The target is a DUF309 domain-containing protein from Bacillales.

Target sequence: MRRKPNADNGSEEWGMLRKEPNFIAFLYFFNEERDYFECHEVMEELWLEHGRHPLLQGLLQVAVGLYHCRNGNGRGARKLLRQAADKLERYPADALGLELDTLLGEVRTYLAGLAAAGDDADAFGFYDLTIRMHDGVLEEQVRAYAARRRENGAADAAP

Starting minibinder sequence: STAELIDEYEEEILLLFPDIDPYQAFLPIAEAAPGMTEEEVRARLEELFARLEEAVAERRARRAQ

Structure prediction before any mutation:
């Protein structure tokens, strides 16, 4: 995309983005299912629909970085997580209703760990991250999404 | 350089096609690269990406059924 929005670009757009079904699904898959591949599927769609917004790209890169680390590609994980940190640091600590500064700190700790292990994913010892939510309404929406998925089962989870 | 070009495409594969092993995807191109110009290497990388995008589009179409 030719133009990269930041936190000040369209405050109503930011509020609407936090309500997008794919954003809520991303947080659910990341925090509850730990399904980082599905995180990629839903966030890539959202990211492309919103002009490849750098904050969304950063979140996508966190999820895909964890995916690669879990699958034994520590070098690829470190590349993506470094790029994610570079993007996330440009945004307010509470962007999208998230505790973004907490996530950024956790990503930087991850990067240091991978470097100390020489990007050897087995030596590093994979662990999940959790994206904390500052916005209680967003938290409730993720919880409601999770409840609907349990009622409908994975095959019937489509909107 | 050719090496820088391949590195840039690796970053895109890692993000956009996480179920693809970049080493396996790039191997034929990397082996041929010493005998190729940057333009030729870029064309091969673009062809690789087009195939990957088509495969992903087909997979997503099947999931939507």
């Amino acid at each position: 995309m030719r133009r990269k929005p930041n936190a000040d670009n369209g405050s109503e757009e930011w509020g609407m983005l936090r309500k997008e079904p794919n954003f809520i699904a991303f947080l659910y898959f990341f925090n509850e299912e730990r399904d980082y591949f599905e995180c990629h599927e839903v966030m890539e769609e959202l990211w492309l629909e919103h002009g490849r917004h750098p904050l969304l790209q950063g979140l996508l890169q966190v999820a895909v970085g964890l995916y690669h680390c879990r699958n034994g590609n520590g070098r690829g994980a470190r590349k993506l997580l470094r790029q994610a940190a570079d993007k996330l640091e440009r945004y307010p600590a509470d962007a999208l209703g998230l505790e973004l500064d907490t996530l950024l700190g956790e990503v930087r700790t991850y990067l240091a760990g991978l470097a100390a292990a020489g990007d050897d994913a087995d030596a590093f010892g994979f662990y999940d991250l959790t994206i904390r939510m500052h916005d209680g309404v967003l938290e409730e929406q993720v919880r409601a999404y999770a409840a609907r998925r349990r009622e409908n089962g994975a095959a019937d989870a489509a909107p | 350089s050719t090496a820088e070009l391949i590195d840039e495409y690796e970053e895109e594969i890692l993000l956009l096609f996480p179920d693809i092993d970049p080493y396996q995807a790039f191997l034929p191109i990397a082996e041929a690269a010493p005998g190729m110009t940057e333009e030729e290497v870029r064309a091969r990388l673009e062809e690789l990406f087009a195939r990957l995008e088509e495969a992903v589009a087909e997979r997503r179409a099947r999931r939507a059924q």

All structures and binding outcomes described here are computed, not measured.

## Variant 1: L15Y and R59K

With L15Y and R59K in place, predicted binding is far weaker than for the starting design, which remains the running best. Binder Leu15, in helix 1, rests against target Leu60, Gln61 and Val64, while binder Arg59, in helix 3, forms a salt bridge with target Glu41. Tyrosine may be too bulky for the leucine's site, but the variant cannot be placed reliably and neither edit is isolated.

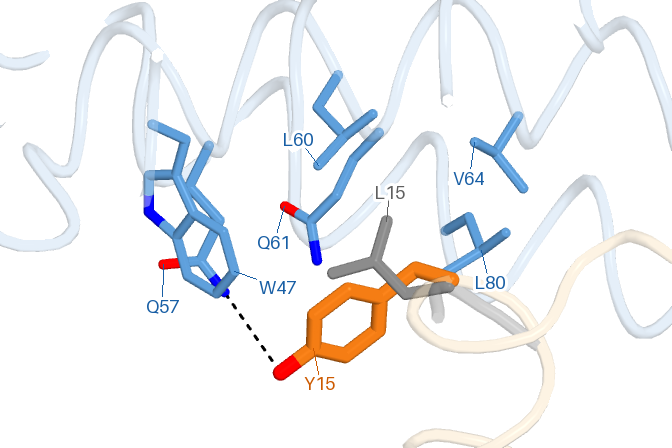
L15Y near target Leu60, Gln61 and Val64, with the old side chain gray, the new one orange and target residues blue. Dashes in these pictures mark polar contacts in a single prediction; a bond that most other predictions lack is treated as absent in the text.

## Variant 2: P18Y

P18Y, when placed in the running best, shifts predicted binding unfavorably. Pro18 lies in a binder loop and nestles against target Phe37, His40 and Tyr67. No dependable binding mode emerges with tyrosine. Proline's compact ring plausibly both shapes the loop and fits among these aromatic side chains.

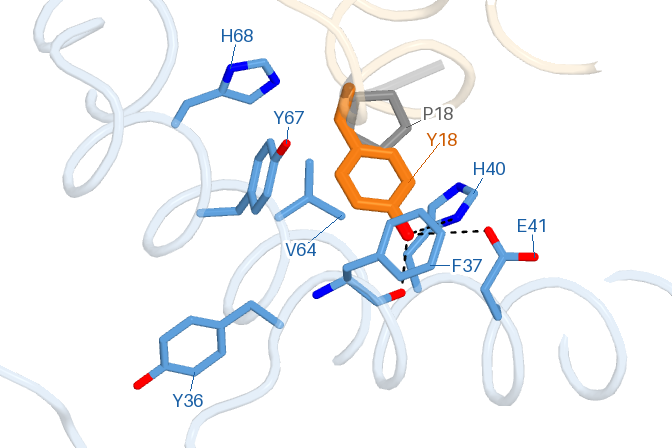
P18Y with target Phe37, His40 and Tyr67.

## Variant 3: L15A and L16Y

Incorporating L15A and L16Y is expected to reduce affinity sharply. Both helix 1 leucines hydrogen-bond through their backbones to target His40, and binder Leu16 also lies against target Trp47. Alanine would give up much of Leu15's nonpolar surface, although the uncertain structure and paired edits leave the cause open.

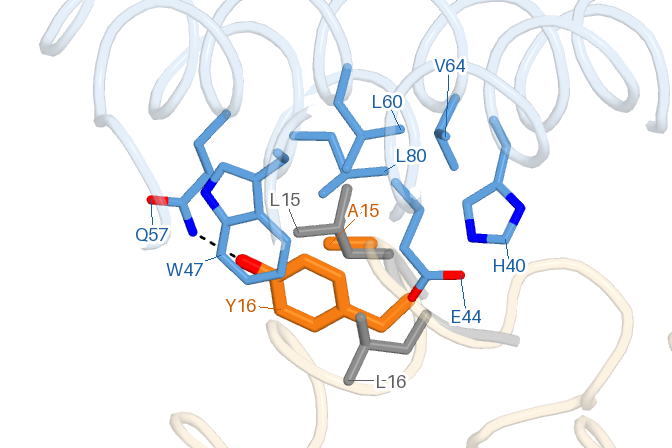
L15A and L16Y with target His40, Trp47, Leu60 and Val64.

## Variant 4: L14H and L15I

The predicted affinity of the variant carrying L14H and L15I decreases greatly. Binder Leu14, in helix 1, contacts target His68, Gly76 and Leu80, with a backbone hydrogen bond to His68. Histidine adds polarity here, while isoleucine at position 15 branches closer to the backbone. Either could disturb the fit, but the modelled complex is too uncertain to show how.

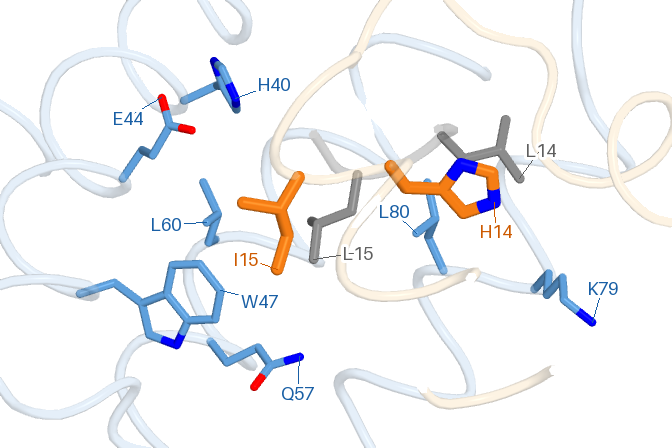
L14H and L15I with target His40, Leu60 and Leu80.

## Variant 5: L14M and R63S

Once L14M and R63S are introduced, the modelled interaction weakens substantially. Methionine is more flexible than binder Leu14, and serine cannot reproduce the salt bridges from binder Arg63, in helix 3, to target Glu38 and Glu41. The variant has no reliable placement, and either edit may contribute to the loss.

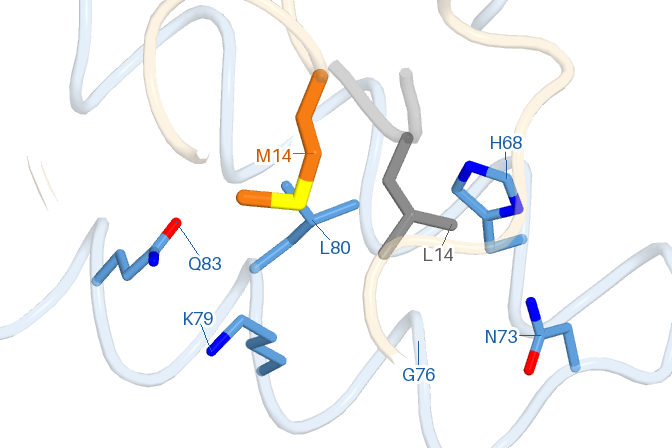
L14M with target His68, Gly76 and Leu80.

## Variant 6: D19R and R59Y

With D19R and R59Y in place, predicted binding is stronger than for the running best. In the binder loop, Arg19 lies against target Phe37, as Asp19 does before the edit. Binder Tyr59 gives up the salt bridge to target Glu41 and only grazes that residue and Phe37. These contacts do not explain the gain, which belongs to the pair. Both edits are carried forward.

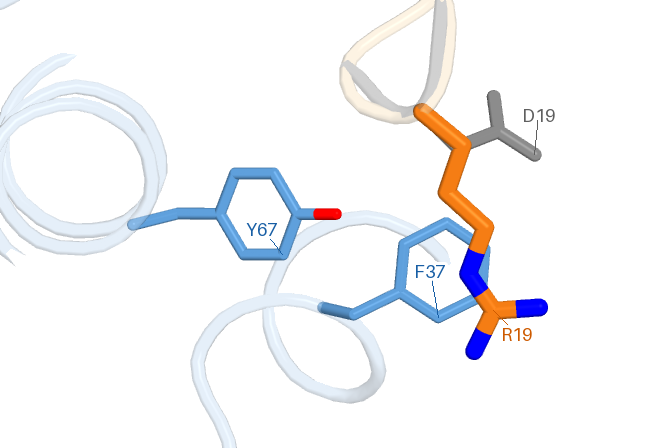
D19R with target Phe37 and Tyr67.

## Variant 7: E11R and L14M

E11R and L14M, when placed in the running best, cause a large unfavorable shift in computed binding. Binder Met14 keeps the leucine's contacts. In helix 1, however, binder Arg11 loses Glu11's hydrogen bond to target Gln83 and only brushes target Lys79, Leu80 and Gln83. Repulsion from Lys79 is plausible, though a cost from methionine cannot be excluded.

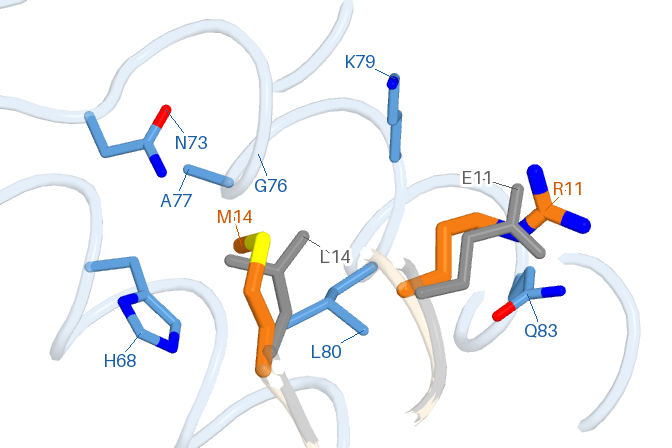
E11R and L14M with target His68, Lys79, Leu80 and Gln83.

## Variant 8: L14N

Incorporating L14N is predicted to reduce affinity. Binder Asn14 loses the leucine's hold on target His68, Gly76 and Leu80, making only slight contact with target Val64, Lys79 and Leu80. The binder shifts: its Glu11 gains contacts with target Gln57, Gln83 and Lys87, but its Asp7 separates from target Arg75 and Lys79, and its Glu10 from Arg75. Leucine's nonpolar fit appears to keep helix 1 in position.

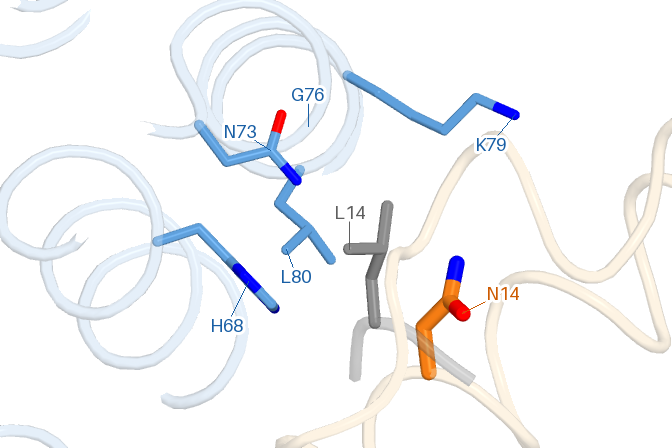
L14N with target His68, Gly76 and Leu80.

## Variant 9: L15F

The L15F variant's computed affinity decreases. Binder Phe15 retains the backbone hydrogen bond to target His40 and contact with target Leu60 and Gln61, but trades Val64 for Trp47 and Gln57. Meanwhile, binder Leu14 loses contact with target Leu80, and binder Leu16 loses its backbone bond to His40. The larger ring seems to fit only at its neighbors' expense.

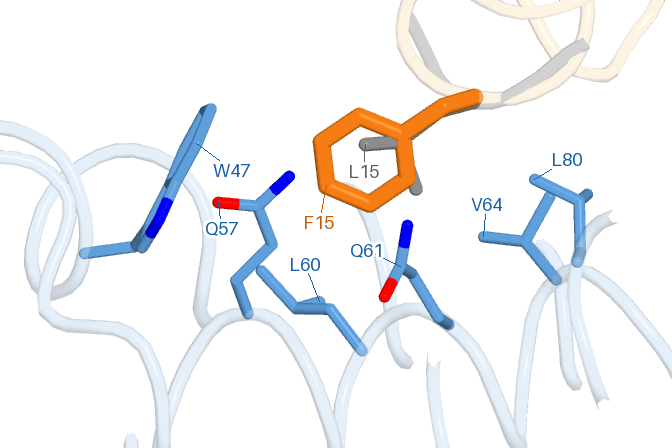
L15F with target Trp47, Gln57, Leu60, Gln61 and Val64.

## Variant 10: D7W and L15Y

Once D7W and L15Y are introduced, the predicted interaction weakens greatly. Tryptophan removes the charge that pairs binder Asp7, in helix 1, with target Arg75 and Lys79, and tyrosine again enlarges binder position 15. No trustworthy structure results, so crowding remains only a possibility, consistent with the other aromatic edits at position 15.

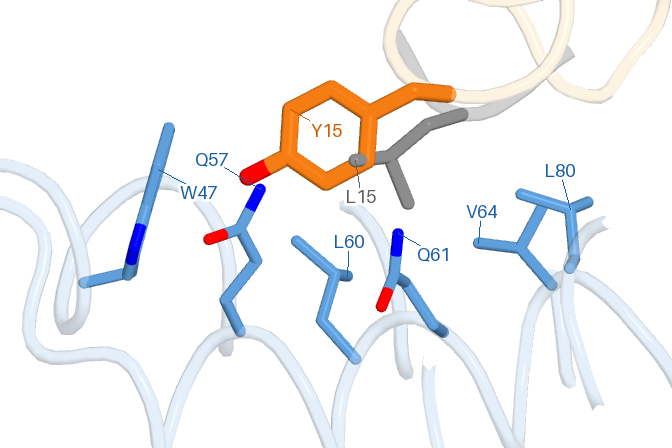
L15Y with target Trp47, Leu60, Gln61 and Val64.

## Variant 11: L16Y and R63Y

With L16Y and R63Y in place, modelled binding is weaker than for the running best. Binder Tyr16 preserves the contacts with target His40 and Trp47 and adds a hydrogen bond to target Arg52. Binder Tyr63 has no lasting contact to replace the salt bridges to target Glu38 and Glu41, and binder Asp7 loses its bridge to target Arg75. The lost charge pairing may outweigh the new bond.

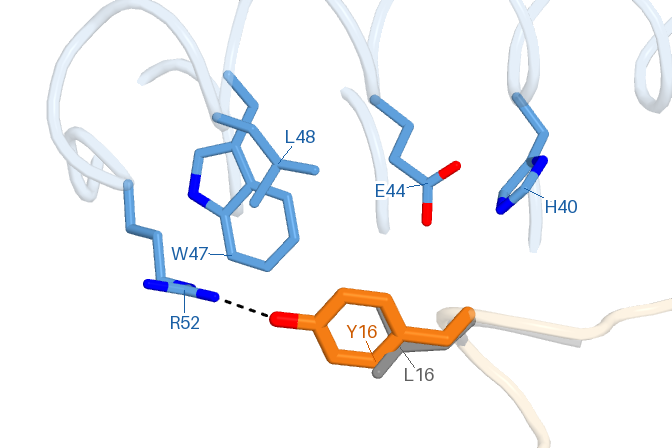
L16Y with target His40, Trp47 and Arg52.

## Variant 12: D7E and E10K

Placed in the running best, D7E and E10K shift predicted binding very unfavorably. Binder Asp7 and Glu10, in helix 1, each pair with target Arg75 and Lys79. Afterward, Glu7 reaches only Lys79, and Lys10 finds no stable partner. Binder Glu11 gains a salt bridge to Lys79, while binder Leu16 loses contact with target Trp47. Reversing a charge beside this basic patch is a likely cost.

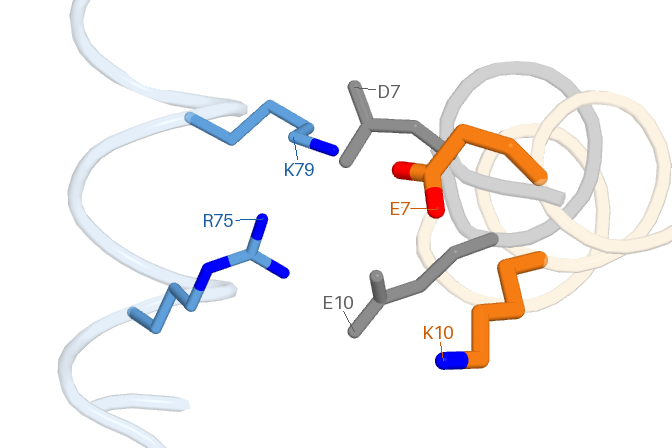
D7E and E10K with target Arg75 and Lys79.

## Variant 13: E11S and P22A

Incorporating E11S and P22A is expected to boost affinity. Binder Ser11 keeps a hydrogen bond to target Gln83 and also bonds to target Lys79. In helix 2, binder Pro22 skims target Asn73, whereas Ala22 makes no persistent contact.

Elsewhere, binder Asp7 loses its salt bridge to target Arg75 but gains a backbone hydrogen bond with Lys79, against which binder Glu10 now packs. Binder Pro18 gains a backbone hydrogen bond with target Tyr67. The smaller serine may let the helix settle around Lys79, although its effect is not isolated. Both edits are carried forward.

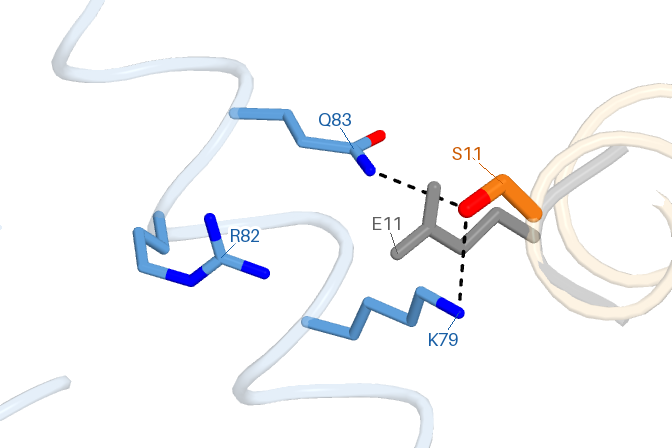
E11S with target Lys79, Arg82 and Gln83.

## Variant 14: Y23T

The Y23T variant's predicted affinity decreases steeply. Binder Tyr23, in helix 2, rests on target Asn73 and hydrogen-bonds to target Arg75. Threonine sustains neither contact, probably because it is too short. Binder Asp7 and Ser11 also lose their hydrogen bonds to target Lys79, suggesting that the tyrosine helps support helix 1's contacts.

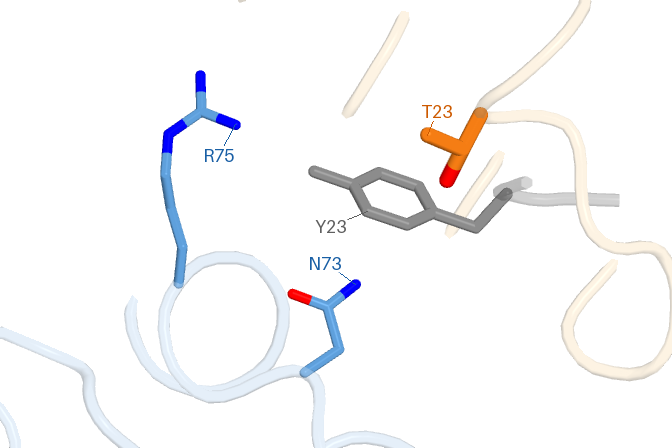
Y23T with target Asn73 and Arg75.

## Variant 15: I20P

Once I20P is introduced, the computed interaction strengthens. Binder Ile20, at the start of helix 2, lightly touches target Tyr67 and Asn71, and Pro20 retains only slight contact with Tyr67. Contacts therefore do not account for the gain, though proline may stiffen the junction between loop and helix. I20P is carried forward.

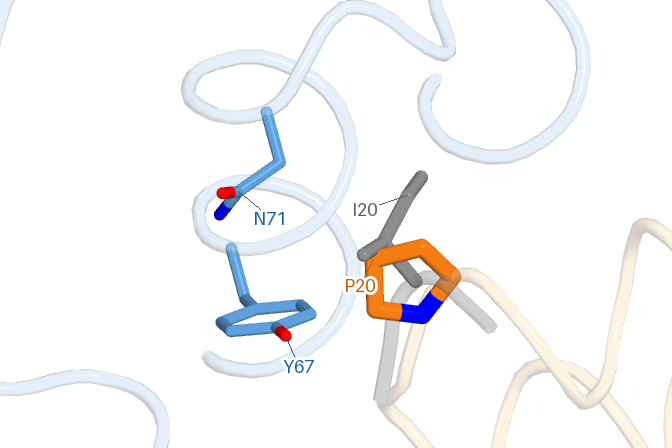
I20P with target Tyr67 and Asn71.

## Variant 16: Y23S and Y59V

With Y23S and Y59V in place, predicted binding is much weaker than for the running best. In that design, binder Tyr23 lies against target Asn73, and binder Tyr59 now lies against target Phe37. Ser23 scarcely reaches Asn73, and Val59 keeps no consistent contact. Loss of aromatic surface is a plausible cause, in line with Y23T.

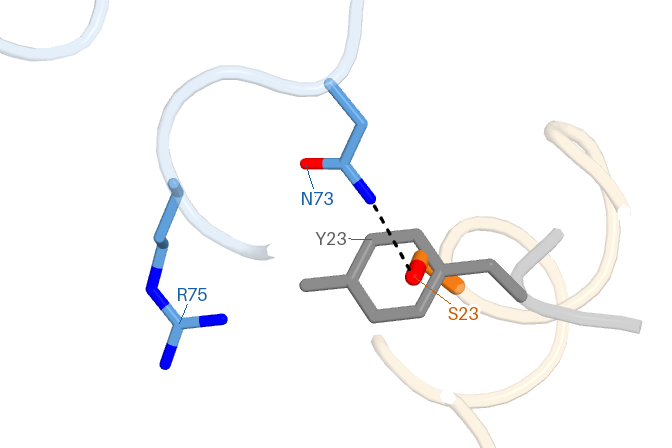
Y23S with target Asn73 and Arg75.

## Variant 17: D7E and E10W

D7E and E10W, when placed in the running best, produce a large unfavorable shift in modelled binding. Binder Glu7 forms salt bridges with target Arg75 and Lys79 but lacks Asp7's backbone bond to Lys79. Binder Trp10 still rests on Lys79, as binder Leu14 now does, yet loses Glu10's salt bridges to Arg75 and Lys79. Packing seems a poor substitute for that charge, although D7E accompanies both edits at position 10 and may share the cost.

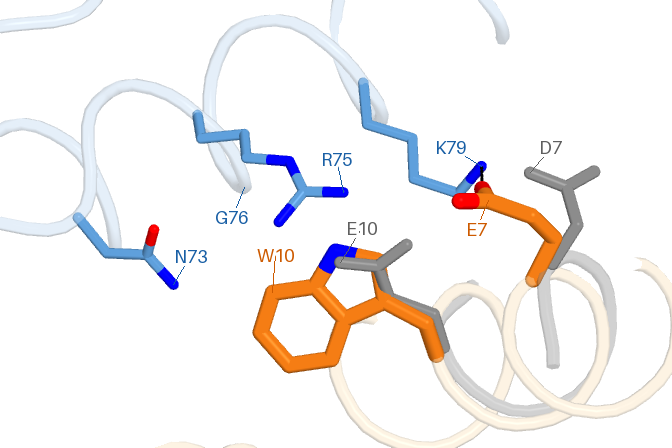
D7E and E10W with target Asn73, Arg75 and Lys79.

## Variant 18: R19L and R60F

Incorporating R19L and R60F is predicted to reduce affinity. Binder position 19 now only grazes target Tyr67, whether it holds arginine or leucine. In helix 3, binder Phe60 rests against target Glu41 but loses Arg60's salt bridges to target Glu41 and Glu44. Removing a positive charge from this acidic surface is the likelier cause.

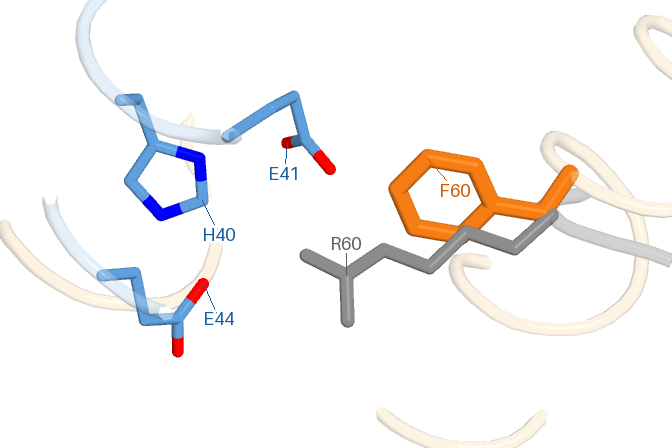
R60F with target His40, Glu41 and Glu44.

## Final design

The overall best is variant 15, which carries E11S, D19R, I20P, P22A and R59Y. It is predicted to bind far better than the starting design, and its interface is modelled with confidence.

Final sequence: STAELIDEYESEILLLFPRPDAYQAFLPIAEAAPGMTEEEVRARLEELFARLEEAVAEYRARRAQ

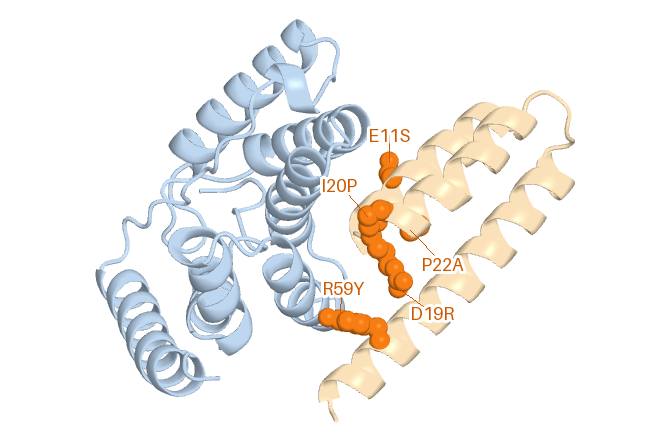
The final complex, with the target pale blue, the binder pale orange and side chains that differ from the start shown as orange spheres.

## What the target wants from a binder

The predictions favor a leucine core in binder helix 1: Leu14 against target His68, Gly76 and Leu80, Leu15 against target Leu60, Gln61 and Val64, and Leu16 against target Trp47, with backbone hydrogen bonds to target His68 and His40. They also favor a compact binder Pro18 among target Phe37, His40 and Tyr67, and an aromatic binder Tyr23 against target Asn73. Single edits support the choices at positions 14, 15, 18 and 23.

Around this core, the predictions favor complementary charges, with binder Asp7 and Glu10 facing the target's basic Arg75 and Lys79 patch, and binder Arg60 and Arg63 facing its acidic Glu38, Glu41 and Glu44. A small polar binder Ser11 suits target Lys79 and Gln83, and binder Tyr59 adds contact with target Phe37. These preferences rest on paired edits and are less certain. Proline at binder position 20 helps on its own despite little contact.

The predictions argue against a polar residue at binder position 14, aromatic bulk at 15 or 18, a short side chain at 23 and, more tentatively, removing or reversing the charges at 7, 10, 60 and 63.